An antibody Fv against large ribosomal subunit protein bL28

The starting design is an antibody Fv that sits across a mostly helical face of ribosomal protein bL28.

Target: MARRCELTGKGTQTGHLVSHSNHKTKTVFRPNLVNVTLQSDALGRSIRLRVSANALRTVDHRGGLDAFLVKAPAGELSPGALILKRDIEKKLAAN

Starting design: VH: QVQLQESGAEVMKPGASVKISCKATGYTFTLIAIEWMKQRPGGGLEYIGEIYPKNGITYYNEKFKGKATFTADTSSNTAYMQLSSLTSEDSAVYYCARLISASGYWGQGTTLTVSS VL: DIELTQSPATLSVTPGDSVSLSCRASQSVSMDLHWYQQKSHEPPRLLIKYISELESGIPSRFSGSGSGTDFTLSINSVETEDFGMYFCGQRRSWLLTFGGGTKLEIK

In silico complex, binder last:
Amino acid sequence: MARRCELTGKGTQTGHLVSHSNHKTKTVFRPNLVNVTLQSDALGRSIRLRVSANALRTVDHRGGLDAFLVKAPAGELSPGALILKRDIEKKLAAN
Amino acid sequence: QVQLQESGAEVMKPGASVKISCKATGYTFTLIAIEWMKQRPGGGLEYIGEIYPKNGITYYNEKFKGKATFTADTSSNTAYMQLSSLTSEDSAVYYCARLISASGYWGQGTTLTVSS
Amino acid sequence: DIELTQSPATLSVTPGDSVSLSCRASQSVSMDLHWYQQKSHEPPRLLIKYISELESGIPSRFSGSGSGTDFTLSINSVETEDFGMYFCGQRRSWLLTFGGGTKLEIK
């Protein structure tokens, strides 16, 4: 159901608009999501993610996916992104 | 085998500027940000900010804006922190670190003494 | 913006005692709370990450607990090498901030 940024977990907002006298249309306010492929040098592969424009800008400013994830607070990450963060942390610690 | 080697202790006069270096070895320098910390006598530890060597973007604790300036040289794998307009409040040990979340490697510390 | 208040400032104990050090945050830090040890003339050393995860190489006599705003570092049966400064640190706000520290000293 919910479309969410796969990095931050920010999700779909739900609202209602009255479009006809006897019917209500459920309107879903979606975050601005883009599908991108991001490189993880630590994992040695590209990762396809659906992310908000804000999250993508932060990734770019932080120097890429790895640098972003190791600095991002665990409490601000989606469950899937936290797994990815932990995998990257393990890979970097092994080197 | 990751190592961060900081430049040596500095004694400076008020009003001067100083540049502290942090040479990184044993990992890909552009992969992770270099972070800087200040520790005054008495033990208080303060985060100054960070630089992302891949693109040169910096983030500063608001308290240190205008005081600290970070740069990085990817050809020499060295990060730098310049402290300007020195006062006695700048006397401290300064650390660089490469932290993966909370874990990682710290430089040995650079002692800065500012006295007239 | 997030302040960490550590107590007590100094804790005097005899080797073999068990102790608890407190860290309180001015607002929730979720799971982004870590504990560091620092000995004289050395950089800080990570002991515990994410509230309770023991860092590799750290003795199991160290443990962490807590949630949200209140956190505890426990040392079961203090050893002589454990004396020194202890800091909590948080990164919930992307900026790493530290508590003022607790000095663990021999009685």

All structures and outcomes here are computed, and none is confirmed by experiment. Numbering runs sequentially along each chain, and binder residues are marked heavy or light.

Heavy E35 and E50 form salt bridges with target K71, and heavy E50 also pairs with target R62. Light W94 lies against both target residues, while light D32 hydrogen-bonds to the backbone of target A74 and G75. Each variant is compared with the reference, the best design so far, and its swaps carry forward only where stated.

Heavy S101 hydrogen-bonds to target V70, K85 and E89, and light R92 pairs with target E76. How does heavy S101T/light R92L look for binding?

Prediction: Poor; binding deteriorates. Threonine still bonds to target V70 and E89 but loses K85, and leucine only grazes target P73 and E76. Either swap could be responsible.

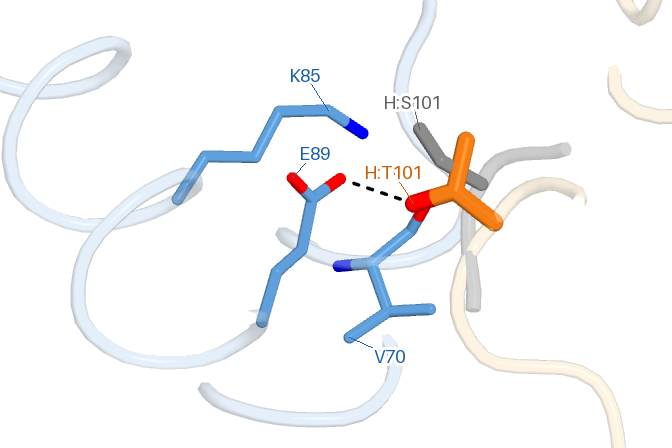
Heavy S101T with target V70, K85 and E89, showing the old side chain in gray, the new in orange and target residues in blue. Each close-up shows one of several predicted models, with close polar atoms joined by dashes; some don't hold up in repeat predictions, and the text doesn't count them.

Light R92 has its salt bridge to target E76, while light L96 makes no lasting contact. Is it true that light R92G/L96Y would leave binding unaffected?

Prediction: No, binding would rise, and this becomes the reference. Tyrosine hydrogen-bonds to the backbone of target K71, while glycine gives up the salt bridge, which therefore seems dispensable.

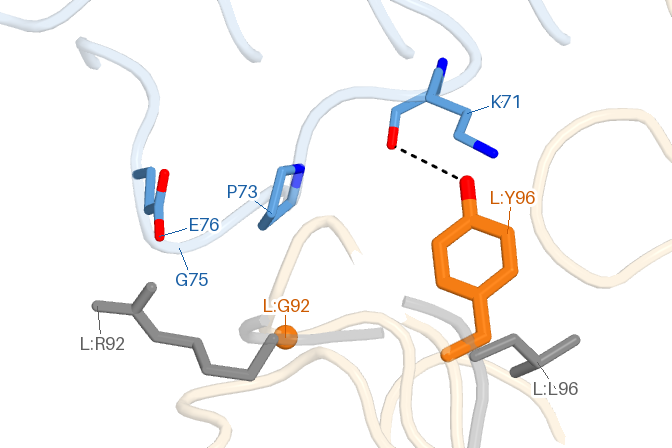
Light R92G/L96Y with target K71, P73, G75 and E76.

Heavy I100 rests against target E89, L92 and A93, and light R91 grazes target P73. After heavy I100Q/light R91V, does the binder attach better?

Prediction: No, it attaches far less well. Glutamine lies against target V70 and K71, valine makes little contact, and light Y96 loses its backbone bond. Disturbance around target K71 may be the cause.

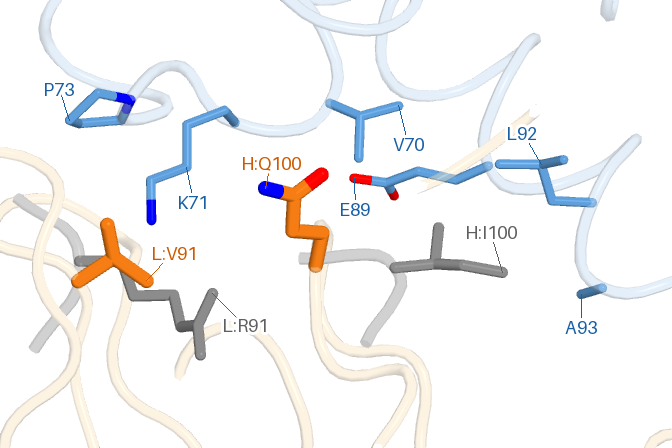
Heavy I100Q/light R91V with target V70, K71, P73, E89, L92 and A93.

Heavy E50 pairs with the charge of target K71, and light Y96 bonds to its backbone. Assume heavy E50Q/light Y96F is introduced. Is binding expected to drop?

Prediction: Yes, it drops. Neutral glutamine cannot form the salt bridge, and phenylalanine lacks the bonding hydroxyl, so the hold on target K71 probably loosens.

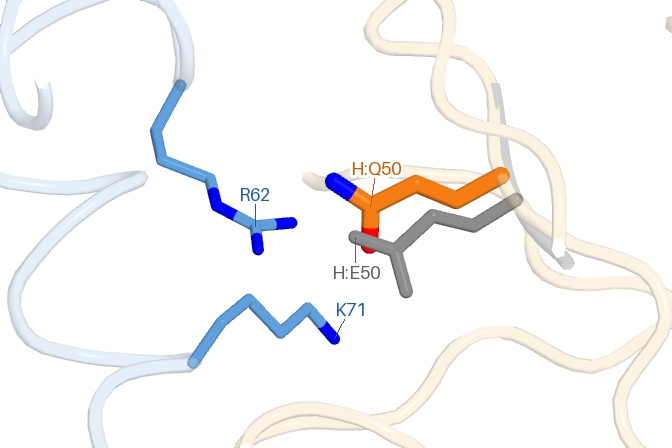
Heavy E50Q with target R62 and K71.

Heavy Y27 only brushes target N95, as light R91 does target P73. How does heavy Y27F/light R91Y look for binding?

Prediction: Unremarkable, with binding about unchanged. Phenylalanine stays clear of the target, while tyrosine lies against target K71 and P73 and bonds to the lysine's backbone. Losses elsewhere, including a salt bridge from heavy K54 to target D41, may offset this.

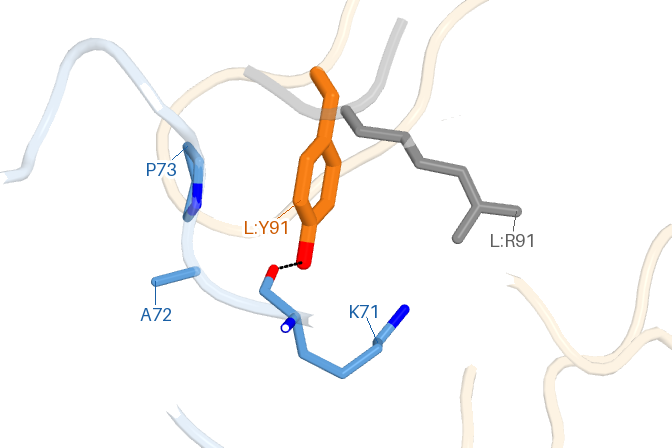
Light R91Y with target K71, A72 and P73.

Heavy Y59 leans on target R62, and light R91 skims target P73. Would heavy Y59R/light R91K leave binding unaffected?

Prediction: No, binding would drop. The new lysine bonds to the backbone of target K71 as light Y96 lets go. The new arginine puts a positive charge beside target R62, a plausible source of repulsion.

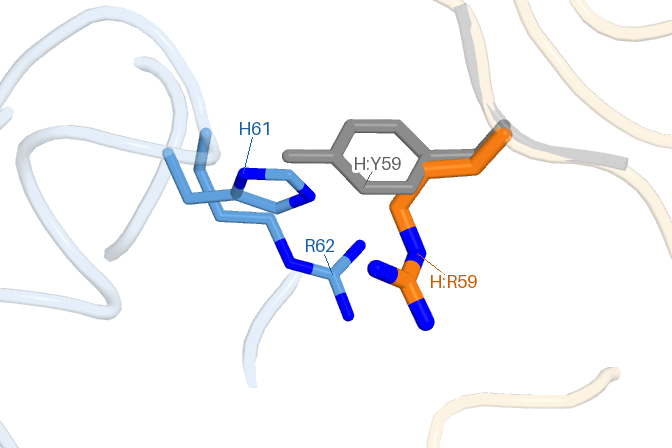
Heavy Y59R with target H61 and R62.

Light W94 spreads over target T58, R62, F68, K71, A72 and P73, sharing R62 with heavy Y59. After heavy Y59L/light W94F, does the binder attach better?

Prediction: No, it attaches less well. Phenylalanine no longer reaches target T58, F68 or A72, leucine makes only glancing contact, and light Y96 loses its bond. The smaller ring probably underfills this broad surface.

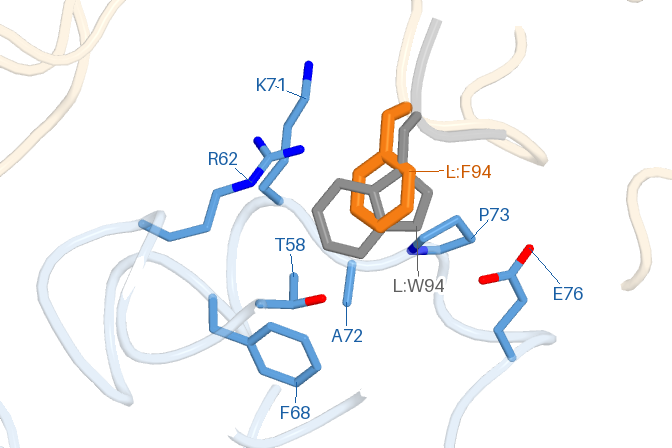
Light W94F with target T58, R62, F68, K71, A72, P73 and E76.

Light D32 sits against target P73 and A74 and bonds to the A74 and G75 backbone, while heavy Y59 meets target R62. Assume heavy Y59W/light D32N is introduced. Is binding expected to drop?

Prediction: Yes, it drops. Tryptophan stays on target R62, but asparagine loses the backbone bonds, and light E53 parts from target R86. Aspartate's charge likely suits the exposed amides at the start of this helix.

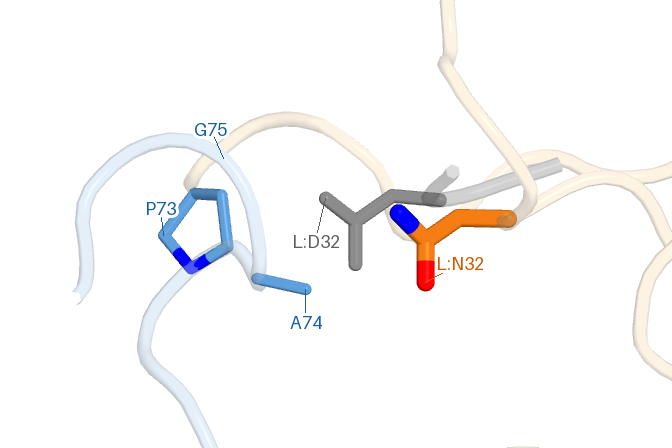
Light D32N with target P73, A74 and G75.

Heavy Y59 rests on target R62, and light Y96 bonds to the backbone of target K71. How does heavy Y59Q/light Y96F look for binding?

Prediction: Unremarkable; binding is much the same. Phenylalanine loses the bond, while glutamine stays against target R62 and hydrogen-bonds to H61. Either that compensates, or light Y96F costs little and heavy E50Q drives the earlier drop.

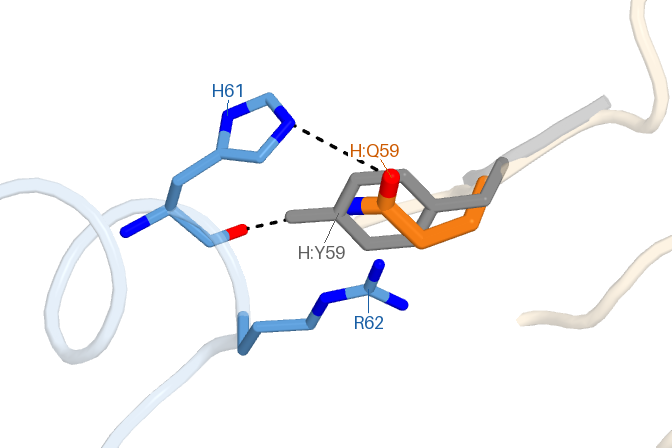
Heavy Y59Q with target H61 and R62.

Light D32 holds the target from P73 to G75, and light W94 covers the patch around target F68 and K71. Is it true that light D32T/W94E would leave binding unaffected?

Prediction: No, binding would fall sharply. The binder cannot be placed reliably, so its new contacts are unknown. Losing both the large ring and the backbone-binding carboxylate may remove a central anchor.

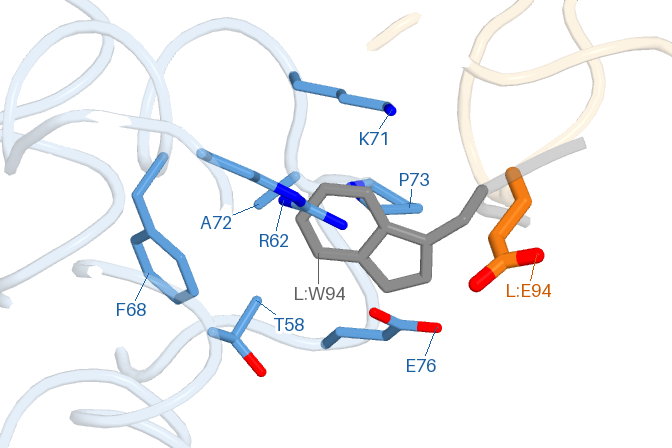
Light W94E with target T58, R62, F68, K71, A72, P73 and E76.

Heavy I100 contacts target E89, L92 and A93, while light Y50 lies against target R86 and bonds to E89. After heavy I100S/light Y50H, does the binder attach better?

Prediction: No, it attaches less well. Serine makes little contact, and histidine bonds to target R86 instead of E89. Backbone bonds from light D32 to target G75 and light Y96 to target K71 also disappear, which may contribute.

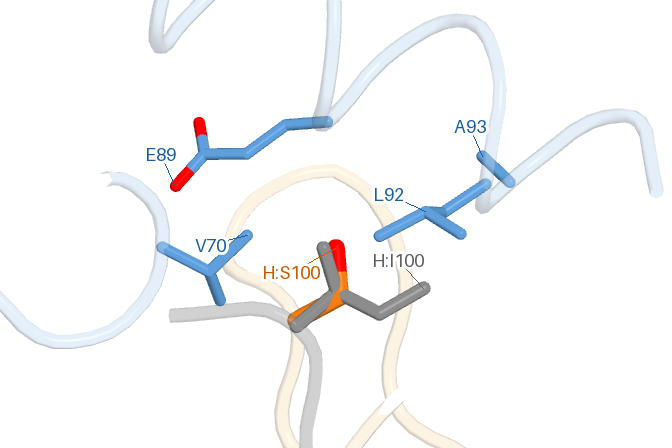
Heavy I100S with target V70, E89, L92 and A93.

Heavy Y59 lies against target R62, and light G92 scarcely meets target P73 and E76. Assume heavy Y59R/light G92R is introduced. Is binding expected to drop?

Prediction: Yes, steeply. Heavy R59 finds no lasting partner, and light R92 does not regain its salt bridge with target E76. Repulsion from target R62 may again contribute, though the contacts do not fully explain so large a fall.

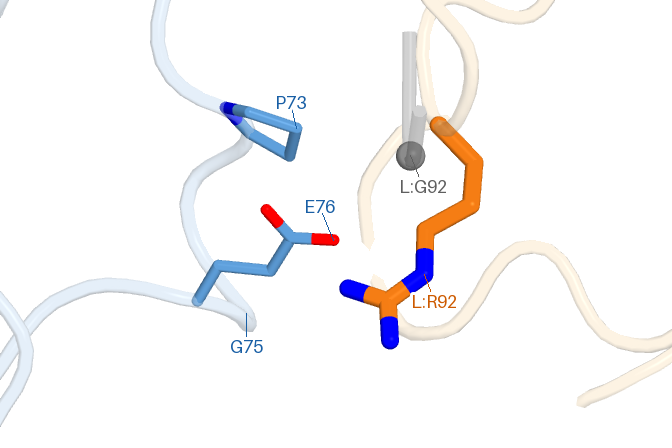
Light G92R with target P73, G75 and E76.

Heavy Y59 contacts target R62, and light Y50 engages target R86 and E89. How does heavy Y59L/light Y50R look for binding?

Prediction: Unremarkable, with binding roughly level. Leucine rests against target R62 and K71. Arginine loses the bond to target E89 and sits near the like charge of R86, and light D32 loses contacts too. These changes do not explain the level result.

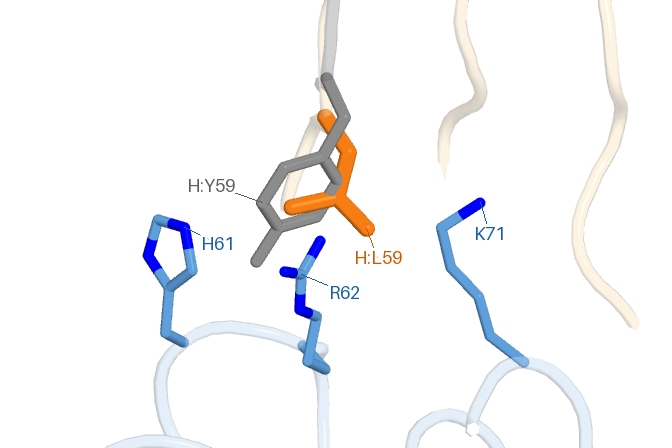
Heavy Y59L with target H61, R62 and K71.

In the reference, heavy I32 has no consistent contact, and light R91 grazes target P73. Would heavy I32L/light R91S leave binding unaffected?

Prediction: No, binding would rise, and both swaps enter the reference. Leucine settles against target A67, V70 and L92, while serine still only brushes P73. Leucine's shape may fit this nonpolar patch better, and removing a positive charge near target K71 may also help.

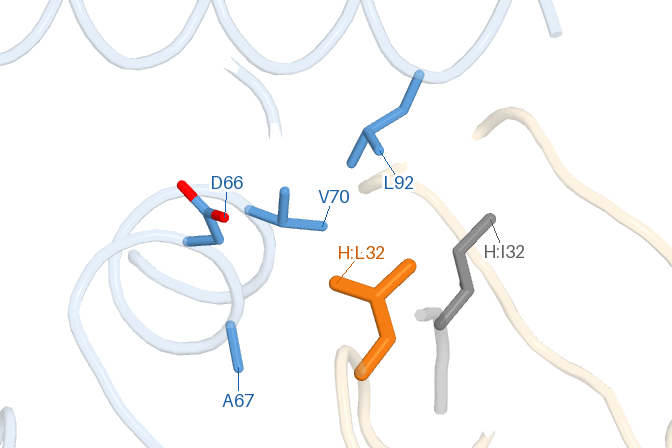
Heavy I32L with target D66, A67, V70 and L92.

Heavy L31 now rests against target D66, and heavy I100 against target V70, E89 and L92. After heavy L31S/I100S, does the binder attach better?

Prediction: Yes, it attaches better and becomes the reference. Both serines touch the target only lightly, but light Y96 regains its backbone bond to target K71. Smaller side chains may let the loops settle. Heavy I100S also appears in an earlier losing variant, so its neighbours or its partner swap probably matter.

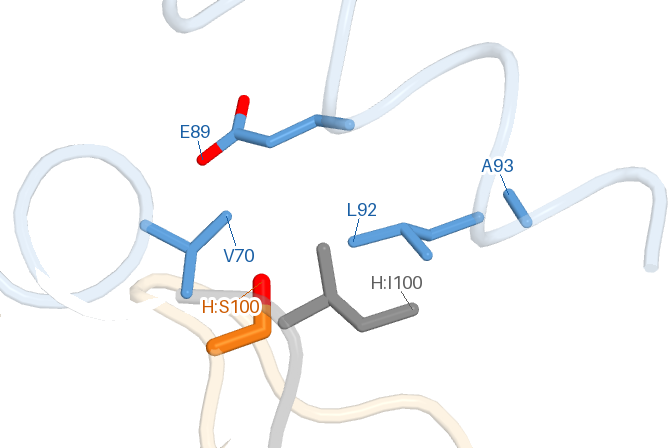
Heavy I100S with target V70, E89, L92 and A93.

Heavy I57 leans on target H61, while light Y96 lies along target K71 and bonds to its backbone. Assume heavy I57S/light Y96E is introduced. Is binding expected to drop?

Prediction: No, it stays about level. Serine bonds to the backbone of target H61, and glutamate forms a salt bridge with target K71, apparently an even exchange.

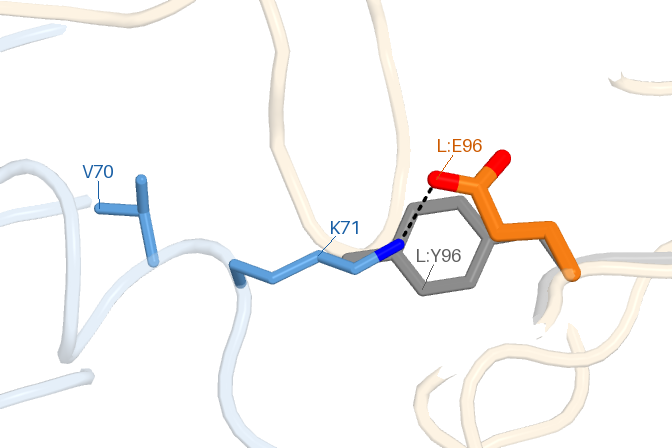
Light Y96E with target V70 and K71.

The best design overall carries heavy L31S/I32L/I100S and light R91S/R92G/L96Y. It is predicted to bind far better than the start, with a confidently modelled interface.

Final design: VH: QVQLQESGAEVMKPGASVKISCKATGYTFTSLAIEWMKQRPGGGLEYIGEIYPKNGITYYNEKFKGKATFTADTSSNTAYMQLSSLTSEDSAVYYCARLSSASGYWGQGTTLTVSS VL: DIELTQSPATLSVTPGDSVSLSCRASQSVSMDLHWYQQKSHEPPRLLIKYISELESGIPSRFSGSGSGTDFTLSINSVETEDFGMYFCGQSGSWLYTFGGGTKLEIK

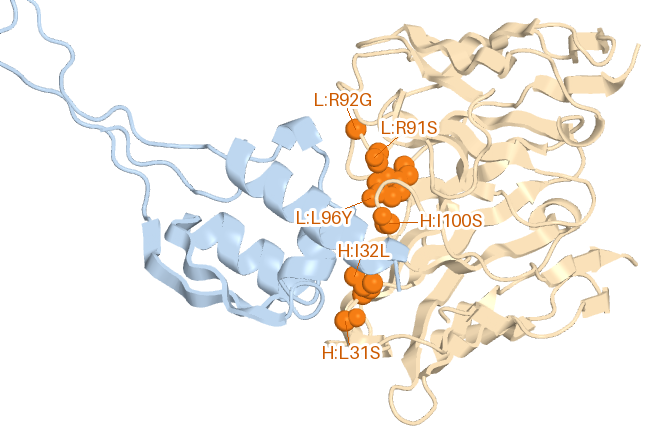
The final complex, with the target pale blue, the binder pale orange and side chains that differ from the start as orange spheres.

The predictions favor a binder that surrounds target K71 and R62 with an acid at heavy 50 and a broad tryptophan at light 94. Tyrosine at light 96 adds a backbone bond, although glutamate or phenylalanine is tolerated alongside certain swaps. Aspartate at light 32 and serine at heavy 101 hold the target backbone at A74 and V70, respectively, and leucine at heavy 32 suits the patch around target A67 and L92. Small residues at heavy 31 and 100 and light 91 and 92 accompany the predicted gains despite making little contact.

The predictions disfavor arginine at heavy 59 beside target R62, a smaller or charged residue at light 94, and removing the acid at heavy 50 or light 32. Because every variant pairs two swaps, each preference for a single position remains an inference.